# A minibinder against replication protein P

The target was replication protein P from Gammaproteobacteria, possibly a single domain of it.

Target sequence: MQNRDGEALSRMSGYEHQYTNNDNVVNMSAERLVDALFKQLKQLFPAAVVTNLKTPEQEVAAKQQWIAAFAEGGIRTREQVSAGMRHARASDSPFWPSPGQFIKWCKD

Starting binder: NKKKKKYEKALALANKLYNAVQDNFPQMSAKVRRVIDRLMKKILKLLKKVDGKLYKKFKKLFKKMRKDDGGKFKKIMKKFRKYFRKLKKAYEKQ

Predicted structure:
Amino acid sequence: MQNRDGEALSRMSGYEHQYTNNDNVVNMSAERLVDALFKQLKQLFPAAVVTNLKTPEQEVAAKQQWIAAFAEGGIRTREQVSAGMRHARASDSPFWPSPGQFIKWCKD
Amino acid sequence: NKKKKKYEKALALANKLYNAVQDNFPQMSAKVRRVIDRLMKKILKLLKKVDGKLYKKFKKLFKKMRKDDGGKFKKIMKKFRKYFRKLKKAYEKQ
């Protein structure tokens, strides 16, 4: 049953979901990708730390949105996220990107 | 610091506005344009209270953004990034 990454991820309260060789590999992989990404993006766009990611609750909510967006946008691999990070580093922008903008960078 | 909180809010709203414009250009629905206009108003209201110089800069920028049909989009967005950096610096002085 293919329910590894492209599919299984759905947005629900609870982040449930998924069926792989490891029970939560799809969710843990997406969560791990987004966790690592946020650490790097905060270094590039530090204004976010005092604005949209100021509290732990805001950061959790933002990560949930990004996890769902990655599932819907087909971002599943470290290589895709690395491509997005290359564009983020080359960007002449001080603005924390939207998930859609970052996904576009991942696919470019 | 009450002034510092207004700067923080202006920074957050400016980032929201920038992303809304970038993600929806060039084809913006009436619903999206209403959201953009509301964000612009909120930013200007905050800046008028704490930073008249940045208020004037953002007001002029937003006027150009409303009038542009795409021909000056890159220049307008570059200026937006520049003014956001100035807003961040002004915040850091608080």

All structures and effects described here came from computational prediction, and none was confirmed by experiment.

## Helix 1 and F80 at the target's loops

The first variant combined N15Q in helix 1 with F80A in helix 4, and it underperformed badly in silico against the starting design, the initial template. In the template, both residues lay against target F95, and N15 also hydrogen-bonded to the backbone of target W96. The variant could not be placed reliably on the target. Either the longer amide or the missing aromatic ring could have been responsible.

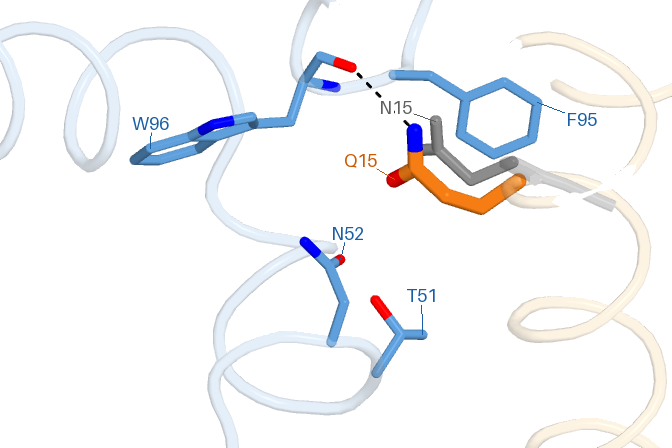
Binder mutation N15Q with target T51, N52, F95 and W96, showing the old side chain in gray, the new one in orange and target residues in blue. Only one of the repeated predictions is pictured each time, with dashes for its possible hydrogen bonds; the description keeps to bonds found in a majority of the models.

With N15Y and N19L, the modelled interface deteriorated severely. Both helix 1 asparagines had hydrogen-bonded to the backbone of target W96, with N19 also resting against target S98. No dependable binding mode emerged. Leucine has no polar side-chain group and tyrosine carries its hydroxyl much farther out, so either might have disrupted this backbone recognition.

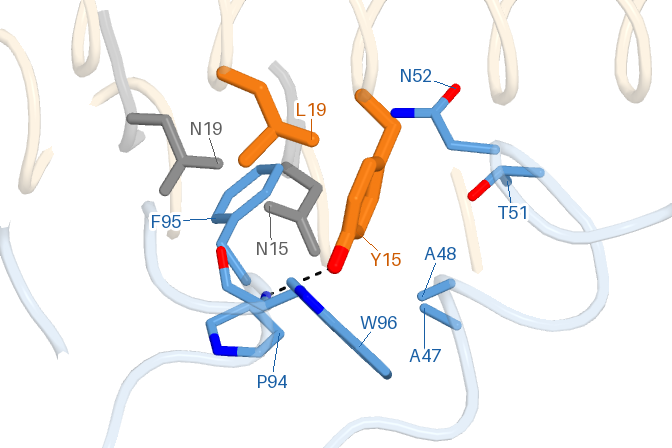
Binder mutations N15Y and N19L with target A47, A48, T51, N52, P94, F95 and W96.

Pairing A12K with M40R was predicted to impair binding greatly. Binder A12, in helix 1, had sat against target T51, whereas M40, in helix 2, had no consistent contact with the target. The variant's position was uncertain. Lysine may have crowded T51, although arginine could also have disturbed the binder's own fold.

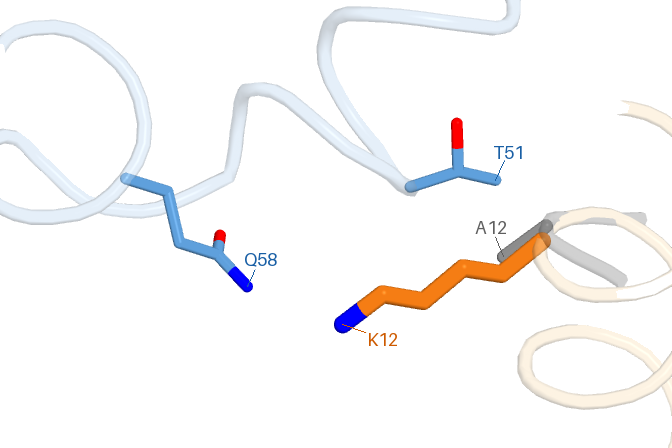
Binder mutation A12K with target T51 and Q58.

A14I alone underperformed the template by a wide margin in silico. This helix 1 alanine had only grazed target F95, yet with isoleucine there was no convincing complex. So slight a contact hardly explains the result; perhaps a bulky, β-branched side chain did not fit among its neighbours.

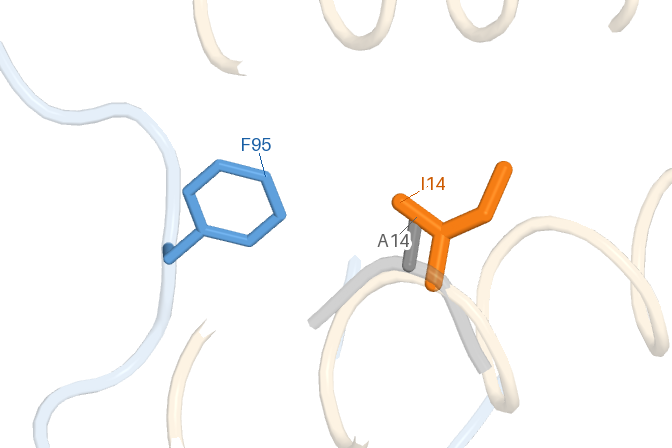
Binder mutation A14I with target F95.

N15I was predicted to impair binding severely. Asparagine had both touched target F95 and bonded to the backbone of target W96, while the isoleucine variant had no well-defined placement. Isoleucine could in principle lie against an aromatic ring, but its side chain cannot hydrogen-bond. This single mutation suggested that hydrophobic contact was no substitute for the amide.

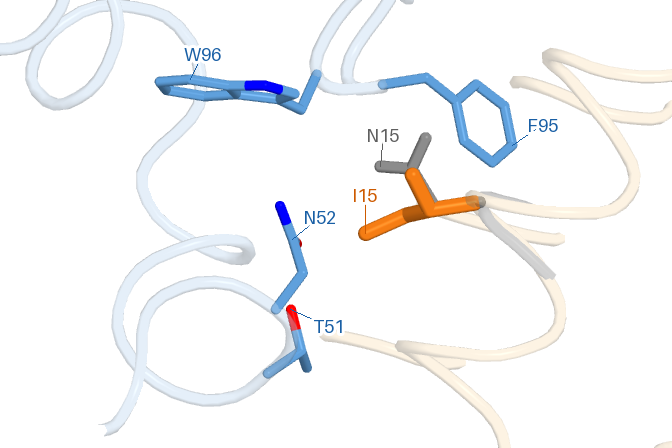
Binder mutation N15I, overlaid on the template's pose, with target T51, N52, F95 and W96.

When N19E was combined with Y91F, the modelled interface deteriorated sharply. Binder N19 had engaged target W96 and S98, and Y91, in helix 4, had leaned on target V50. No contacts could be trusted afterwards. Glutamate adds length and charge and lacks the amide's donor group, a more drastic change than losing tyrosine's hydroxyl, but the effects were not separated.

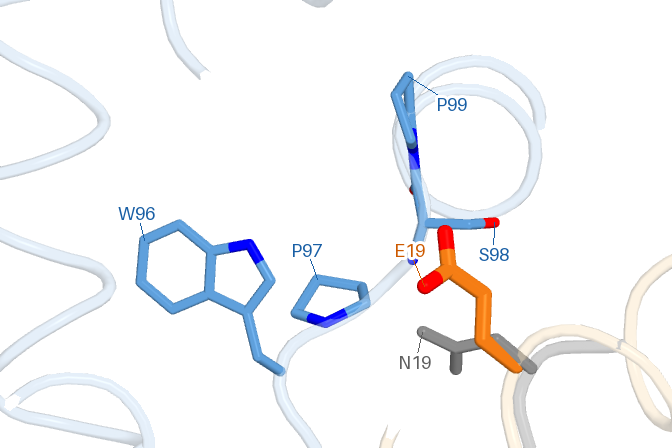
Binder mutation N19E, overlaid on the template's pose, with target W96, P97, S98 and P99.

The F80P variant underperformed heavily in silico. The phenylalanine had met the ring of target F95, and with proline the binder found no clear position. Proline both removes that aromatic surface and breaks helical hydrogen bonding, so distortion of helix 4 was as plausible a cause as the lost contact.

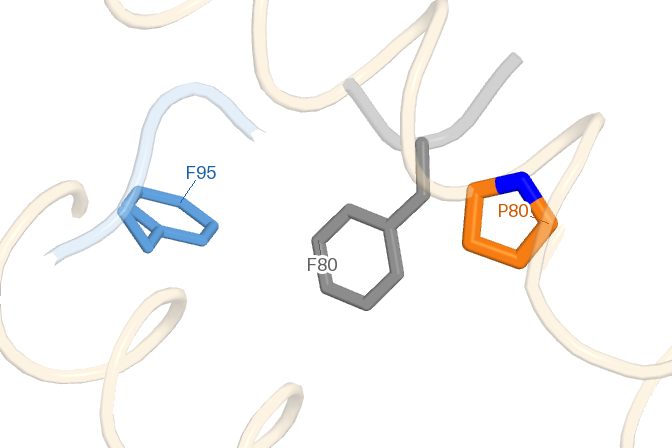
Binder mutation F80P with target F95.

Together, N19I and F80W were predicted to impair binding drastically. The template's contacts, from N19 to target W96 and S98 and from F80 to target F95, gave way to an uncertain arrangement. Keeping position 80 aromatic was not enough in this pairing: the hydrogen bond from position 19 may have been needed, or the indole may have been too large.

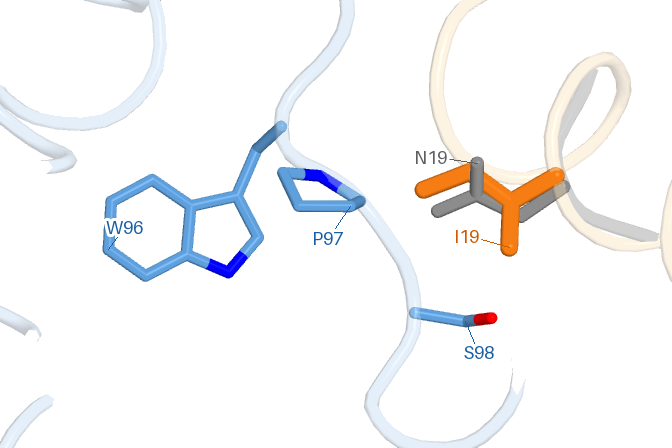
Binder mutation N19I, overlaid on the template's pose, with target W96, P97 and S98.

N19Y with F80Y also made the modelled interface deteriorate greatly, leaving no credible placement. A tyrosine at 19 would probably overshoot the backbone of target W96, while one at 80 would bring a hydroxyl to a nonpolar contact with target F95. Neither was tested alone, and the starting design remained the template.

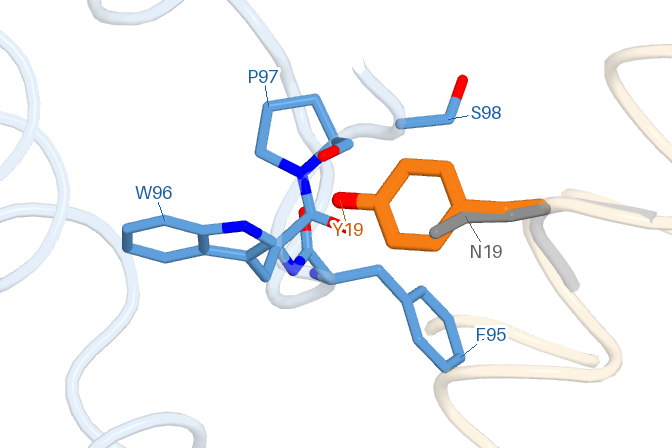
Binder mutation N19Y, overlaid on the template's pose, with target F95, W96, P97 and S98.

## Helix 4 against target A47 and D92 to F95

K88I was predicted to improve binding and was carried forward into the template. Both the old lysine and the new isoleucine, near the end of helix 4, rested against target A47. Since the partner stayed the same, the gain probably came from the character of the contact. Alanine offers only a methyl group, which should suit a compact hydrophobic side chain better than a flexible, charged one.

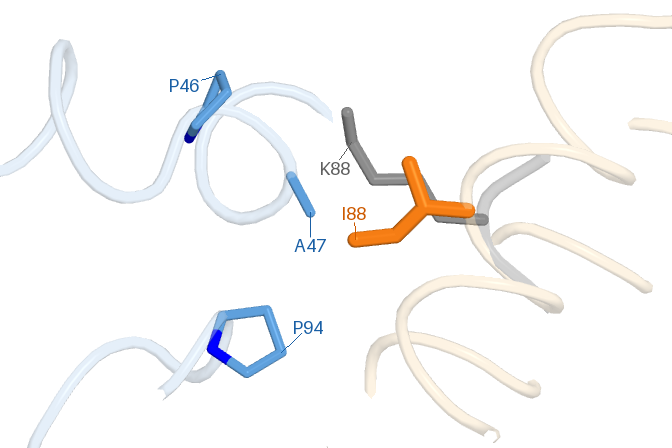
Binder mutation K88I with target P46, A47 and P94.

Against this new template, Q22E with F84M underperformed severely in silico. In helix 1, Q22 had only brushed target Q101, and glutamate made fuller contact with it. In helix 4, methionine touched target P94 and F95, as phenylalanine had. These contacts did not explain the loss. A flexible methionine may have matched those rings less well than a flat aromatic, or the new charge at 22 may have been unfavorable.

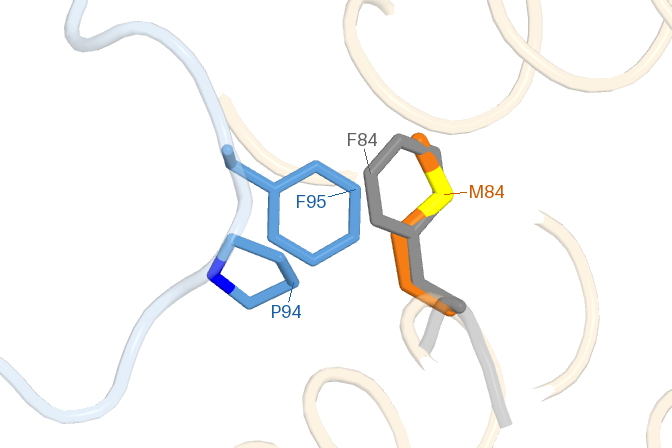
Binder mutation F84M with target P94 and F95.

R81N left the modelled interface about as good as before and was not retained. In the template, this helix 4 arginine formed a salt bridge with target D92 and stretched along target S93, P94 and F95. Asparagine hydrogen-bonded to the D92 backbone and kept the contact with P94. Apparently neither the charge nor the full reach of arginine was essential.

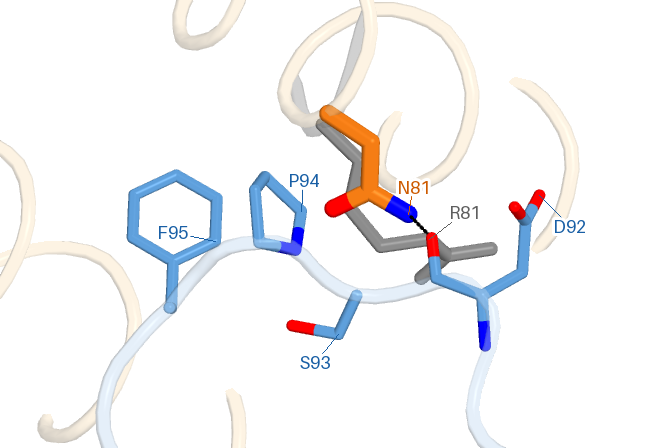
Binder mutation R81N with target D92, S93, P94 and F95.

The I88M variant performed on a par with the template in silico, so isoleucine stayed. Both side chains lay against target A47. That a branched and an unbranched residue served similarly suggested that nonpolar character mattered more here than exact shape.

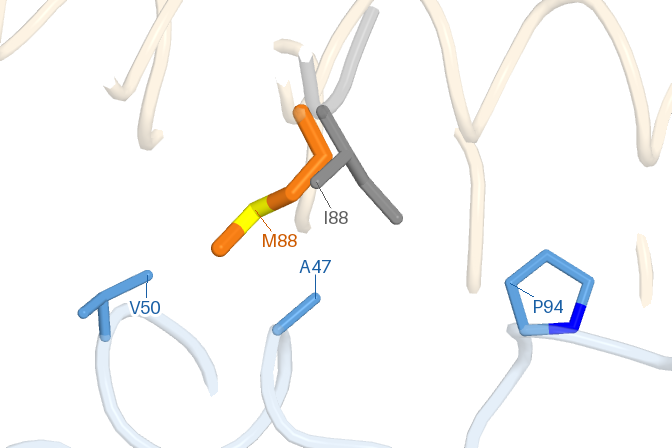
Binder mutation I88M with target A47, V50 and P94.

## Helix 1 beside target T51 and F95

With L11M and A14S, the modelled interface improved, and both joined I88 in the template. Methionine took over leucine's contact with target T51, and serine skimmed target F95 as lightly as alanine had. The unchanged partners gave no clear explanation, and neither mutation could be credited alone. Methionine may have adapted better to the threonine's surface, while serine, unlike the earlier isoleucine, kept position 14 small.

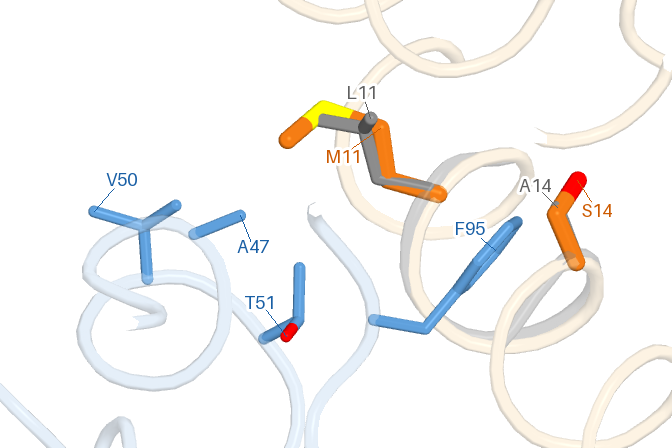
Binder mutations L11M and A14S with target A47, V50, T51 and F95.

## Around the target loop from D92 to W96

F84V and R85K, both in helix 4, were together predicted to impair binding greatly. Valine still reached target P94 and F95 but lost phenylalanine's contact with target A47. Lysine preserved arginine's salt bridge and backbone hydrogen bond with target D92, as well as its contact with P94.

Elsewhere, binder F80 parted from target F95 and binder N15 no longer nestled against target W96. Binder S14 settled against F95, and binder R81 traded its backbone bond to D92 for a salt bridge. The smaller valine may have let the interface shift, though a contribution from R85K could not be excluded.

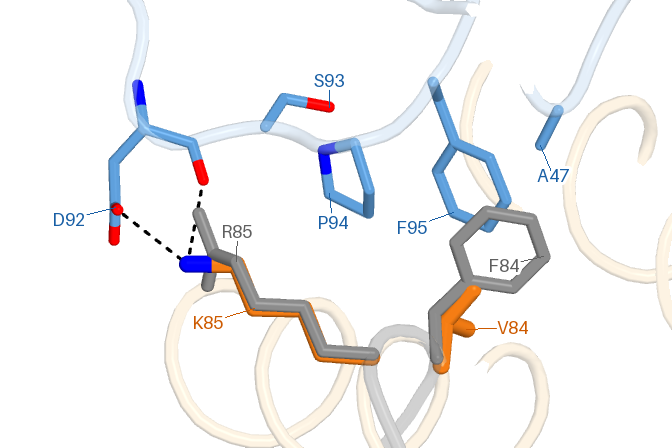
Binder mutations R85K and F84V with target A47, D92, S93, P94 and F95.

R81W made little difference to predicted binding and was not carried forward. Arginine had hydrogen-bonded to the backbone of target D92 and touched target S93, P94 and F95. Tryptophan covered the same stretch without that bond, and binder R85 lost its salt bridge to D92. Either these polar links contributed little, or the broad indole surface compensated for them.

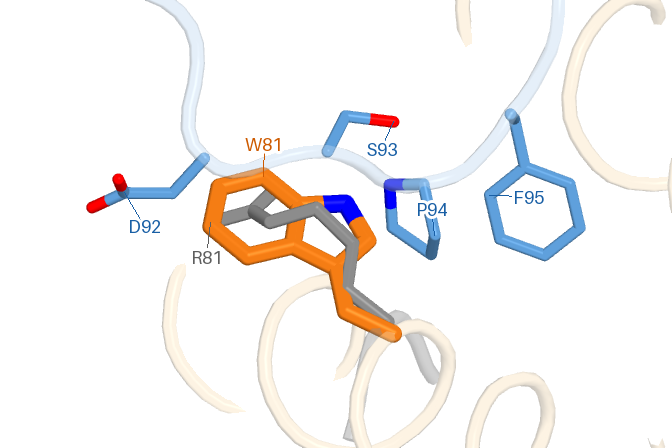
Binder mutation R81W with target D92, S93, P94 and F95.

N15D, in helix 1, underperformed the template severely in silico. Aspartate stayed against target F95 but lost both the packing and the backbone hydrogen bond with target W96, bonding to target N52 instead. At target D92, binder R81 exchanged its backbone bond for a salt bridge, and binder R85 lost its salt bridge. Aspartate is nearly the same shape as asparagine but is charged and has no side-chain donor. Together with N15I, this pointed to a need for the neutral amide itself.

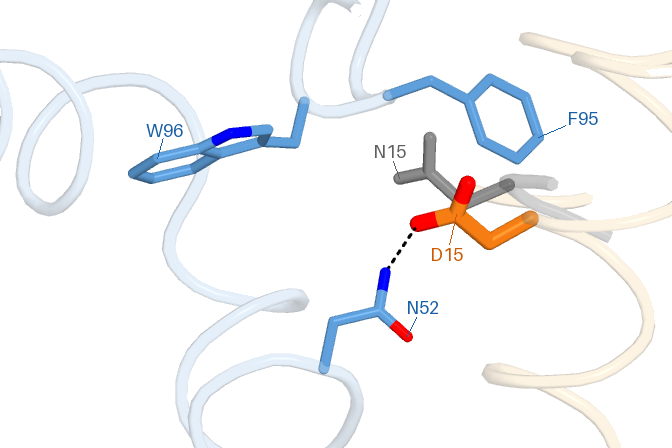
Binder mutation N15D with target N52, F95 and W96.

## The interface as a whole

The best design carried L11M, A14S and K88I. It far outperformed the starting design in silico, and its interface was predicted with confidence.

Final binder: NKKKKKYEKAMALSNKLYNAVQDNFPQMSAKVRRVIDRLMKKILKLLKKVDGKLYKKFKKLFKKMRKDDGGKFKKIMKKFRKYFRKLIKAYEKQ

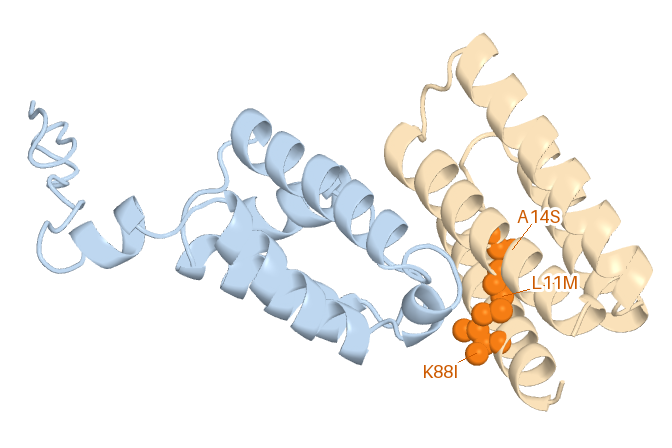
The whole final complex, with the target in pale blue, the binder in pale orange and the side chains changed by L11M, A14S and K88I as orange spheres.

The predictions favored a binder that met the target loop around F95 with both aromatic packing and backbone hydrogen bonds. Binder Y18, F80 and F84 gathered around target F95, while N15 and N19 bonded to the backbone of target W96 and D23 bonded to target S98. The case for asparagine was strongest at 15. Keeping N19, F80 and F84 was also favored, although that evidence came from paired mutations or a proline substitution.

Nearby, the predictions favored a hydrophobic residue, isoleucine or methionine, at binder position 88 against target A47. The best design placed M11 and a small A12 against target T51, with a small serine at 14. It retained E8, paired with target K54, and Y91, against target V50, though neither was tested individually. Beside target D92, binder position 81 accepted arginine, asparagine or tryptophan, while the need for arginine at 85 remained unresolved.

The changes to avoid, by these predictions, were loss of the amide at 15, bulk at 14 and proline at 80. Less certainly, they also argued against a long charged residue at 12, replacing the asparagine at 19 and removing the aromatic ring at 84.